Researcher: What surface of the target does this minibinder cover?

Modeller: A largely hydrophobic patch of helix, strand and loop on bacterial FabZ, the 3-hydroxyacyl-[acyl-carrier-protein] dehydratase. All structures and outcomes here are computed predictions, with no experiment behind them.

Researcher: The target sequence is MTESQDTPRTFPDLDVNGIKAILPHRYPMLMIDKIVDITLDGATGVKSVTANEPFFEGHFPQMPVMPGVLIIEAMAQTAAAYTAYVEEIDTEGKVVLFMGIEKAKFRHPVFPGEQLRIETKIASKRPPVWRYEAKAYVNGKLATEASFGAMLTEPK

The 68-residue binder starts as EETIEEALRSDDPELRVLASFAAIVRELLPIAEEAGDDEDYDYAGLSPDYLRRLYQRLLREIRRRRRQ

Structure prediction before any mutation:
């Protein structure tokens, strides 16, 4: 039987402690509460958006809306964390360099009380560079989609 | 710019996190400026002025932490 080692691997969910073991991000910049549905090709980040988040101060005082830039940041954290996890990359002392955004579409505002489900997929792998497509949903509706790259590199 | 690139190489992970986020803001700013009249960006609450002010605040915080 030659197929047992070729069976696609699924990975245990990452709770916030699992994410903290991989990413250097901490409060208030750690955006992702957990990562689920993890495979070699993608994962789903989950973020609860609450009224007490510091980024609502000033955005906007009369109508709180999660800034689109922070949705992109949450996508990047999801992508970096699960990639390091499934690729078994030792992240200690390494730098994740954001390689640019090819696409960013904001289709629906995200409000306090909502939950973001951020589906990320690897579009290409050319280590140390990965490119991703990400879609963030609220209540099943597409709120944001983006395509971007990231590179893992050594500090000098 | 140079401040971000230097902070990305810091031994301080909090500084690297700030620098990484600043790089995202920098990359998004021209996209937001180009999409100025695009109604899709109205829903995100994005404005070039907001992103520009956020970027400057991040640079100030990066510089402040590097002086410590």
């Amino acid at each position: 039987m030659t197929e047992s080692q070729d069976t696609p691997r699924t990975f245990p969910d990452l709770d916030v402690n699992g994410i903290k073991a991989i990413l250097p991000h901490r409060y208030p910049m750690l955006m992702i509460d957990k990562i689920v549905d993890i495979t070699l090709d993608g994962a789903t980040g989950v973020k609860s958006v609450t009224a007490n988040e510091p980024f609502f101060e000033g955005h906007f005082p009369q109508m709180p809306v999660m800034p689109g830039v922070l949705i992109i940041e949450a996508m990047a954290q999801t992508a970096a964390a699960y990639t390091a996890y499934v690729e078994e990359i030792d992240t200690e002392g390494k730098v994740v360099l954001f390689m640019g955004i090819e696409k960013a579409k904001f289709r629906h505002p995200v409000f306090p009380g909502e939950q973001l489900r951020i589906e990320t997929k690897i579009a290409s792998k050319r280590p140390p560079v990965w490119r991703y497509e990400a879609k963030a949903y609220v209540n099943g509706k597409l709120a944001t989609e983006a395509s971007f790259g990231a590179m893992l590199t050594e500090p000098k | 710019e140079e401040t971000i690139e230097e902070a990305l190489r810091s031994d301080d992970p909090e500084l690297r996190v700030l620098a990484s986020f600043a790089a995202i803001v920098r990359e998004l700013l021209p996209i937001a400026e180009e999409a100025g009249d695009d109604e899709d960006y109205d829903y995100a609450g994005l404005s070039p002025d907001y992103l520009r002010r956020l970027y400057q605040r991040l640079l100030r915080e990066i510089r402040r932490r590097r002086r410590q």

Each variant carries substitutions in the binder and is compared with the reference, the best design so far. What does Tyr50Phe in helix 4 do?

Modeller: It performs about the same in silico and is not kept. Either ring rests against the target's His59, suggesting that the hydroxyl contributes little.

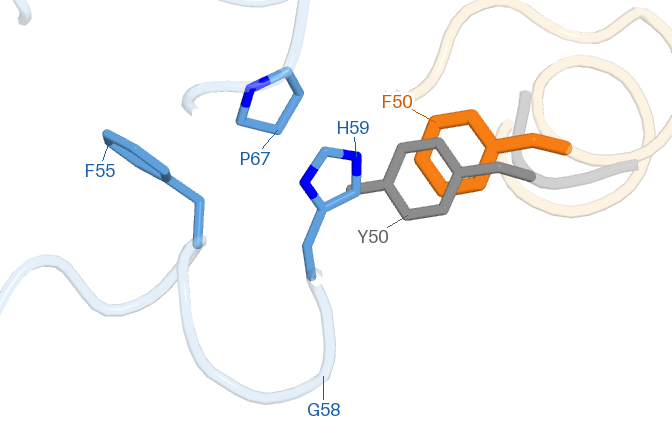
Binder Tyr50Phe near target His59 and Pro67, with the old side chain gray, the new one orange and target residues blue. In every panel, a dashed line is a polar contact in that particular model; the text goes by what most predictions agree on, which may be fewer bonds.

Researcher: What about Arg9Trp, Leu28Ile and Leu51Phe, in helices 1, 2 and 4?

Modeller: Together they are predicted to destabilize the complex severely. In the reference, Arg9 touches the target's Lys156, both leucines meet its Val69, and Leu28 also reaches its Ile101. Larger or differently branched side chains may fit poorly, but the variant has no reliable bound structure to show which is responsible.

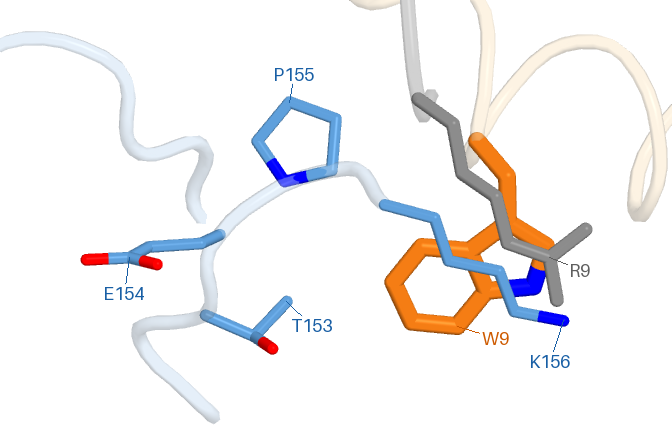
Binder Arg9Trp beside target Glu154, Pro155 and Lys156.

Researcher: And Phe21Lys and Ile24Glu in helix 2, with Tyr50Leu?

Modeller: That variant underperforms badly in silico and cannot be placed with confidence. Phe21 normally sits against the target's Met29, Val69, Leu70 and Glu73, and Ile24 against its Ile72, Glu73 and Phe98. Burying charges on this mostly nonpolar surface is probably costly, though no substitution is isolated.

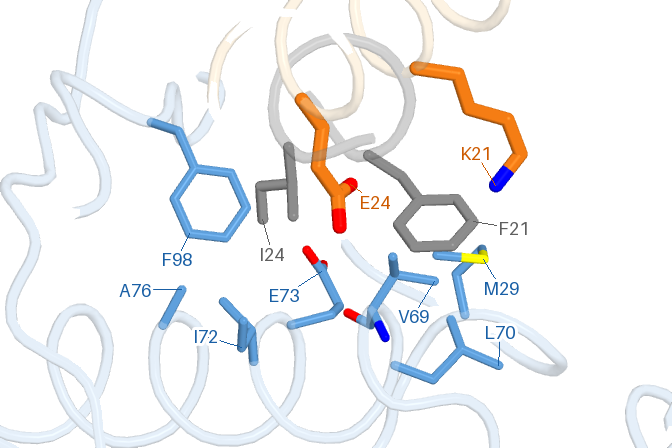
Binder Phe21Lys and Ile24Glu among target Met29, Val69, Ile72 and Phe98.

Researcher: How does Tyr43Val in helix 3 fare?

Modeller: Predicted stability is essentially unchanged, so the reference stays. Valine preserves the contact with the target's Pro109 and adds its Val65, so an aromatic ring seems unnecessary here.

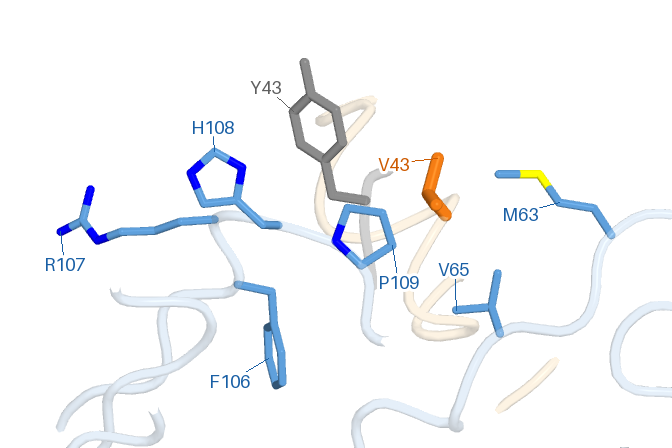
Binder Tyr43Val near target Val65 and Pro109.

Researcher: What happens with Ile24Thr, Leu28Pro and Tyr41Phe?

Modeller: The prediction is strong destabilization, with no dependable binding geometry. Threonine brings polarity to a hydrophobic contact, and proline could disrupt helix 2. Tyr41, in helix 3, hydrogen-bonds to the backbone of the target's Ala104, and phenylalanine has no hydroxyl to offer. Any of these could contribute.

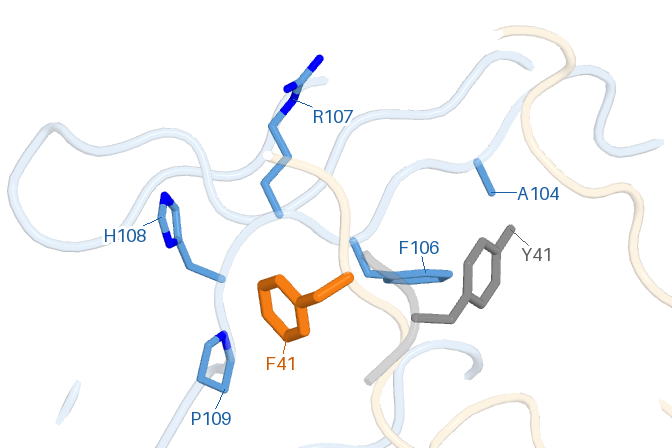
Binder Tyr41Phe beside target Ala104 and Phe106.

Researcher: And Leu8Ala in helix 1?

Modeller: It outperforms the starting design in silico and becomes the reference. Alanine still touches the target's Leu97. The binder's Arg9 gains a hydrogen bond to the backbone of target Glu154, and its Arg16 and Leu28 reach target Val95 and Ile72, respectively, although its Glu27 loses target Phe98 and its Tyr50 loses target His59. The smaller side chain may let the binder settle differently.

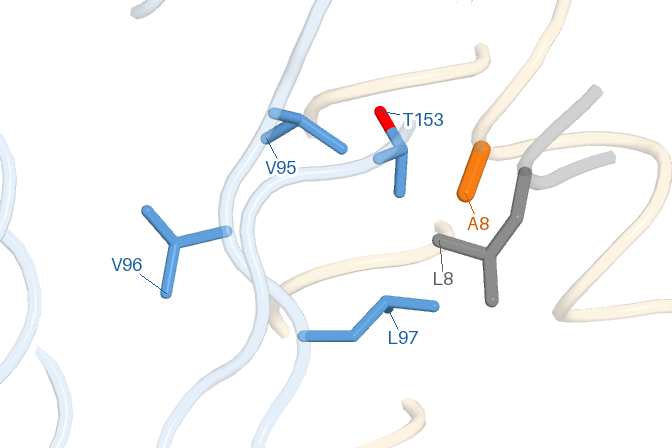
Binder Leu8Ala near target Val95 and Leu97.

Researcher: On that background, what do Arg9His, Ile24Val and Asp40Ser do?

Modeller: They come out roughly level in silico and are not carried forward. His9 loses the hydrogen bond to the target's Glu154 while touching its Pro155, and Val24 keeps target Ile72 and Phe98 but loses Glu73. Ser40, in helix 3, gains a hydrogen bond to the backbone of target Phe106. Gains and losses may cancel.

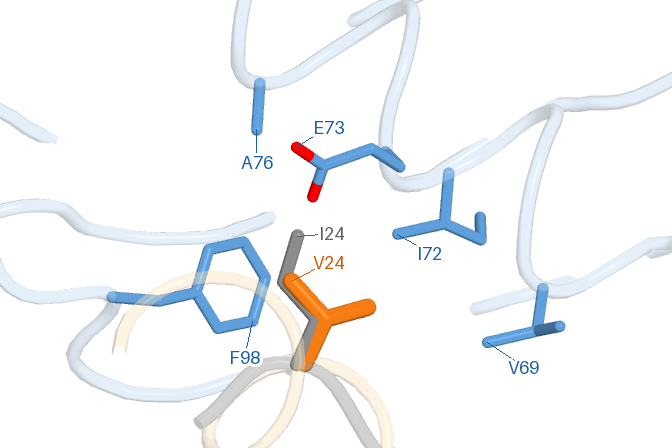
Binder Ile24Val facing target Ile72, Glu73 and Phe98.

Researcher: What about Ser20Asn in helix 2 with Ala44Asn in helix 3?

Modeller: This pair is predicted to stabilize the complex, and both enter the reference. Ser20 hydrogen-bonds to the backbone of the target's Val96, whereas Asn20 bonds to the backbone at both Val96 and Phe98. An amide can donate and accept hydrogen bonds, which suits an exposed strand edge. Asn44 keeps alanine's backbone bond with target Gly68 and its contact with target Phe106. That points toward position 20, but neither substitution appears alone.

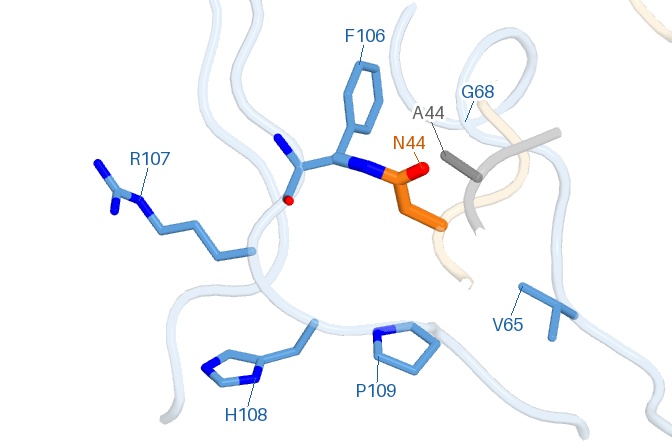
Binder Ala44Asn near target Gly68 and Phe106.

Researcher: How does Asn20Gln compare?

Modeller: It underperforms in silico. Glutamine bonds to the target's His25 in place of the Val96 and Phe98 backbone, and the binder's Arg9 and Arg16 lose contacts too. The extra methylene apparently puts the amide out of register with the strand.

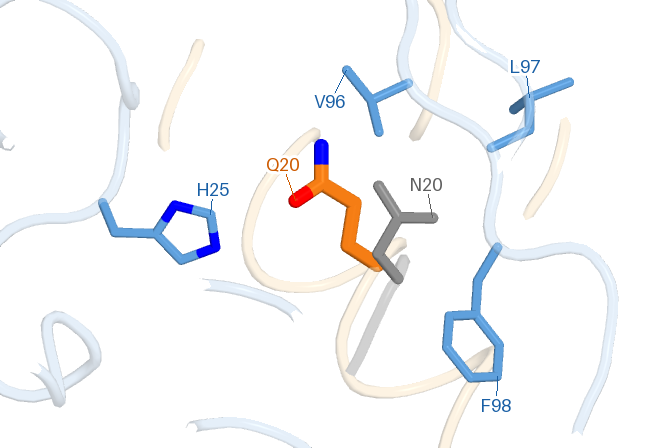
Binder Asn20Gln with target His25, Val96 and Phe98.

Researcher: And Ile31Trp in helix 2?

Modeller: Tryptophan is predicted to destabilize the complex. Isoleucine only grazes the target's Ala104, while the larger ring lies against its Glu102 and Lys103. The added contacts do not explain the decline.

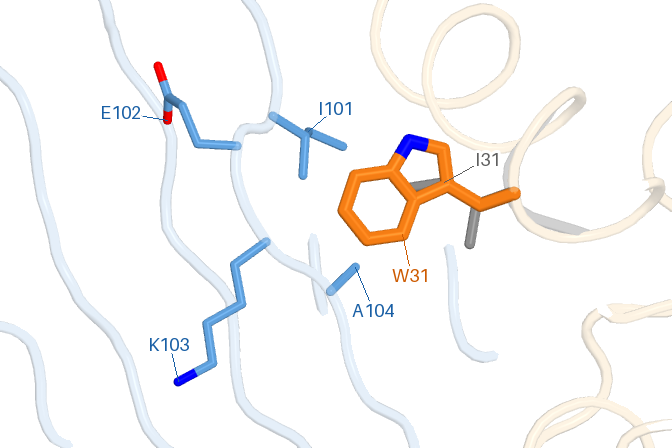
Binder Ile31Trp beside target Glu102, Lys103 and Ala104.

Researcher: What comes of Arg9Pro with Tyr50Gln?

Modeller: The variant underperforms by a wide margin in silico. Pro9 retains the backbone bond with the target's Lys156 but gives up arginine's contact with target Leu97 and hydrogen bond to target Glu154. Gln50 leaves the target's His59 and Pro67 and merely brushes its Phe60. Both sites seem to loosen, and their effects cannot be separated.

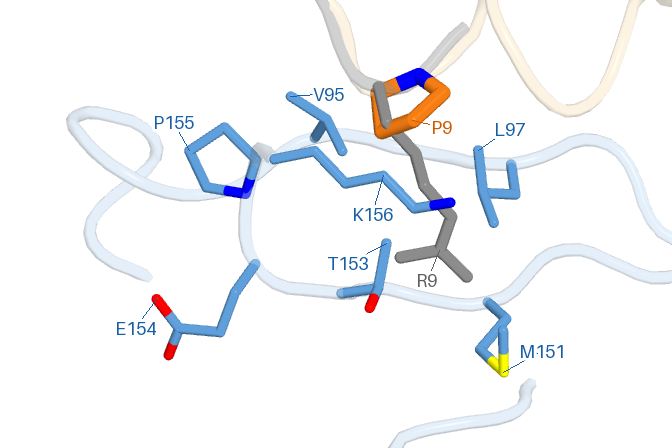
Binder Arg9Pro near target Leu97, Glu154 and Lys156.

Researcher: And Asp11Arg, in the loop after helix 1, with Glu27Asp in helix 2 and Tyr50Phe?

Modeller: There is no appreciable change in predicted stability, and the reference stands. Arg11 reaches the target's Pro155, where aspartate has no consistent partner. Asp27 stays on target Ile101, adds Phe98 and hydrogen-bonds to the Gly100 backbone. Phe50 keeps target His59 but loses Pro67. The new contacts bring no evident net benefit.

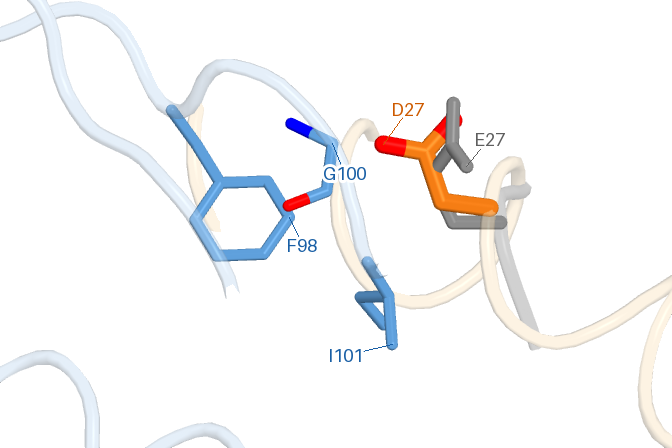
Binder Glu27Asp beside target Phe98, Gly100 and Ile101.

Researcher: What about Phe21Val with Ile24Val?

Modeller: They are predicted to destabilize the complex greatly, leaving no trustworthy bound arrangement. Both shrink side chains that cover the target helix running from Val69 to Glu73. Since Val24 is tolerated in an earlier combination, I suspect the loss of the Phe21 ring, or the two truncations together.

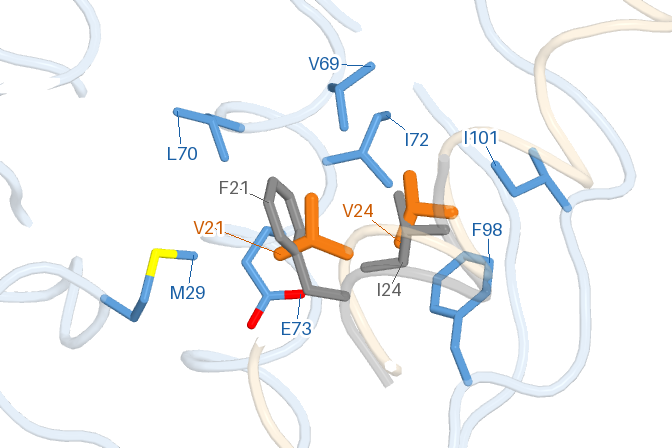
Binder Phe21Val and Ile24Val facing target Met29, Val69, Ile72 and Glu73.

Researcher: How does Leu28Tyr do alone?

Modeller: In silico it underperforms drastically, and its placement is uncertain. Leucine nestles among the target's Val69, Ile72, Ile101 and Phe106. That nonpolar pocket probably cannot accommodate a long, rigid ring tipped with a hydroxyl.

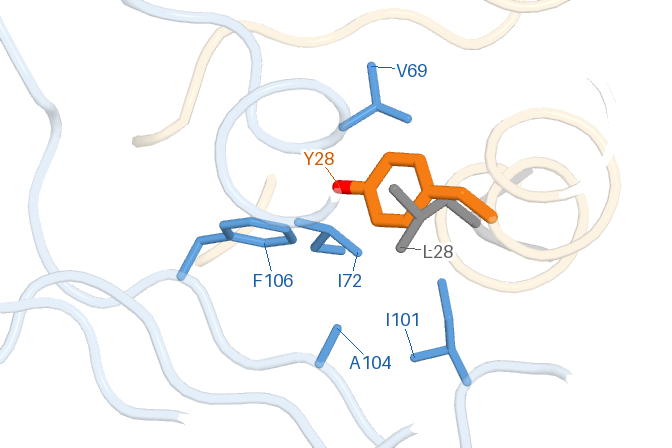
Binder Leu28Tyr among target Val69, Ile72, Ile101 and Phe106.

Researcher: And Phe21Leu with Ile31Leu?

Modeller: These are predicted to destabilize the complex. Leu21 holds on to the target's Met29 but loses its Val69, Leu70 and Glu73, while Leu31 picks up target Ile101. The binder's Arg9 also loses its bond to target Glu154. Reduced coverage at position 21 is a plausible cause, though it is not isolated.

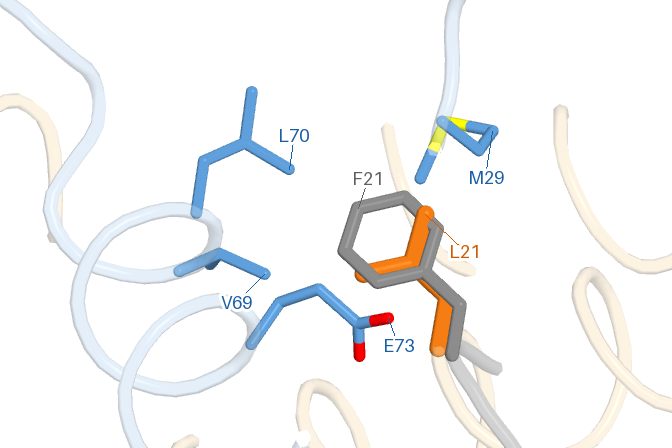
Binder Phe21Leu near target Met29, Val69, Leu70 and Glu73.

Researcher: What does Asn44His do?

Modeller: It roughly matches the reference in silico, so asparagine stays. Histidine only skims the target's Val65 and Pro109, without the bond to its Gly68 or the contact with its Phe106. Why those losses cost so little is unclear.

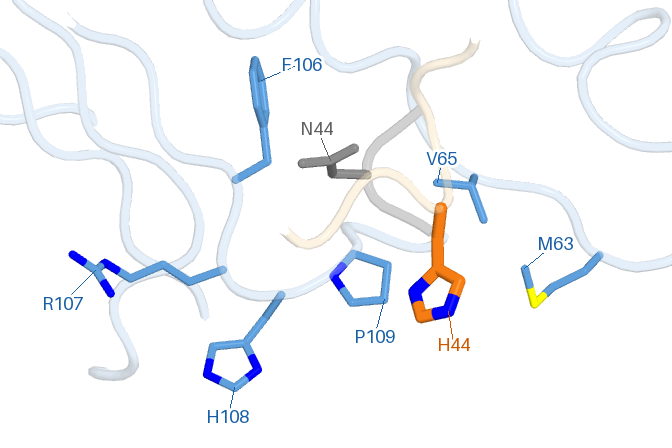
Binder Asn44His near target Val65, Phe106 and Pro109.

Researcher: What about Asp11Arg with Ala23Lys in helix 2 and Tyr43Arg?

Modeller: This variant outperforms the reference in silico and replaces it. Arg11 again meets the target's Pro155, while Lys23 and Arg43 maintain the contacts with its Phe98 and Pro109, presumably through their aliphatic stems. The binder's Tyr41 regains its bond to the target Ala104 backbone and its contact with target Phe106, and binder Asp40 meets target Arg107. Helix 4 loses contacts with target Pro67 and Val69. Helix 3 may be better seated, but no single substitution can take the credit.

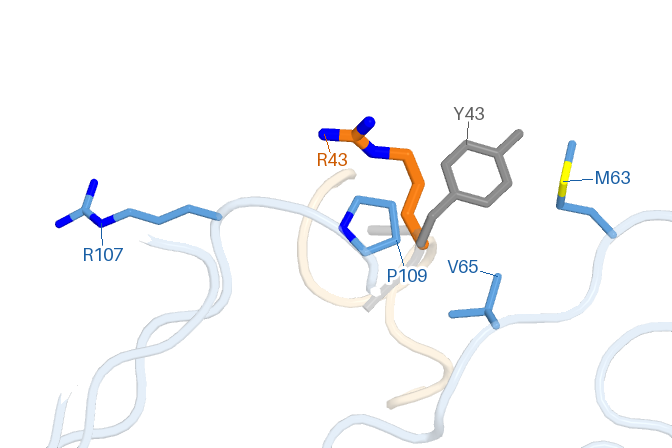
Binder Tyr43Arg beside target Arg107 and Pro109.

Researcher: And Ile31Met?

Modeller: The complex is predicted to be about as stable as before, so isoleucine remains. Both side chains lie against the target's Ile101, and methionine seems to do the same nonpolar job.

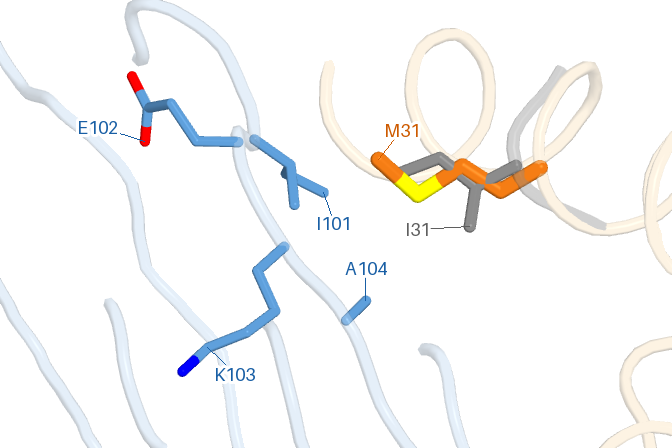
Binder Ile31Met near target Ile101 and Ala104.

Researcher: Which design is best overall?

Modeller: The one carrying Leu8Ala, Asp11Arg, Ser20Asn, Ala23Lys, Tyr43Arg and Ala44Asn. It far outperforms the starting design in silico, with a confidently predicted interface. Its sequence is EETIEEAARSRDPELRVLANFAKIVRELLPIAEEAGDDEDYDRNGLSPDYLRRLYQRLLREIRRRRRQ

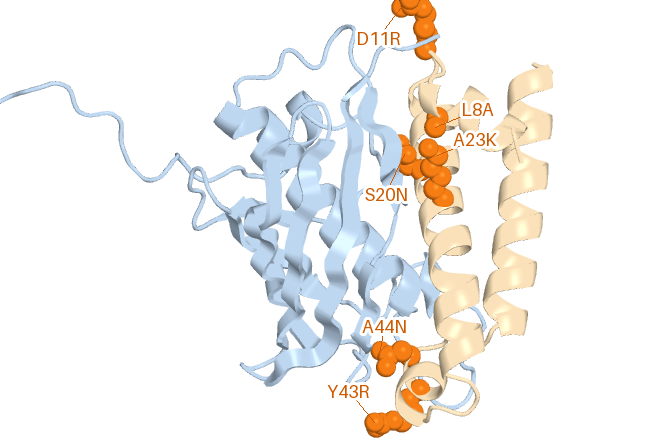
The whole final complex, with the target pale blue, the binder pale orange and side chains that differ from the start as orange spheres.

Researcher: So what does this target want from a binder?

Modeller: The predictions favor a closely fitted hydrophobic face on binder helix 2. That means phenylalanine at 21 spanning the target's Met29 and the nearby helix, isoleucine or perhaps valine at 24 against its Ile72 and Phe98, and leucine at 28 between its Val69, Ile101 and Phe106.

Around that core, they favor hydrogen bonds to the target's backbone, from binder Asn20 to Val96 and Phe98, from binder Tyr41 to Ala104, and from binder Arg9 to Glu154. Alanine is preferred to leucine at binder position 8. Basic residues at 11, 23 and 43 are favored as a set, positions 43 and 44 tolerate some variety, and either tyrosine or phenylalanine serves at 50.

They disfavor glutamine at 20, tyrosine at 28 and tryptophan at 31. With less certainty, because the substitutions come in groups, they also argue against charges or proline in the core, a smaller side chain at 21, and proline at 9 paired with glutamine at 50. Fit appears to matter more here than simply adding contacts.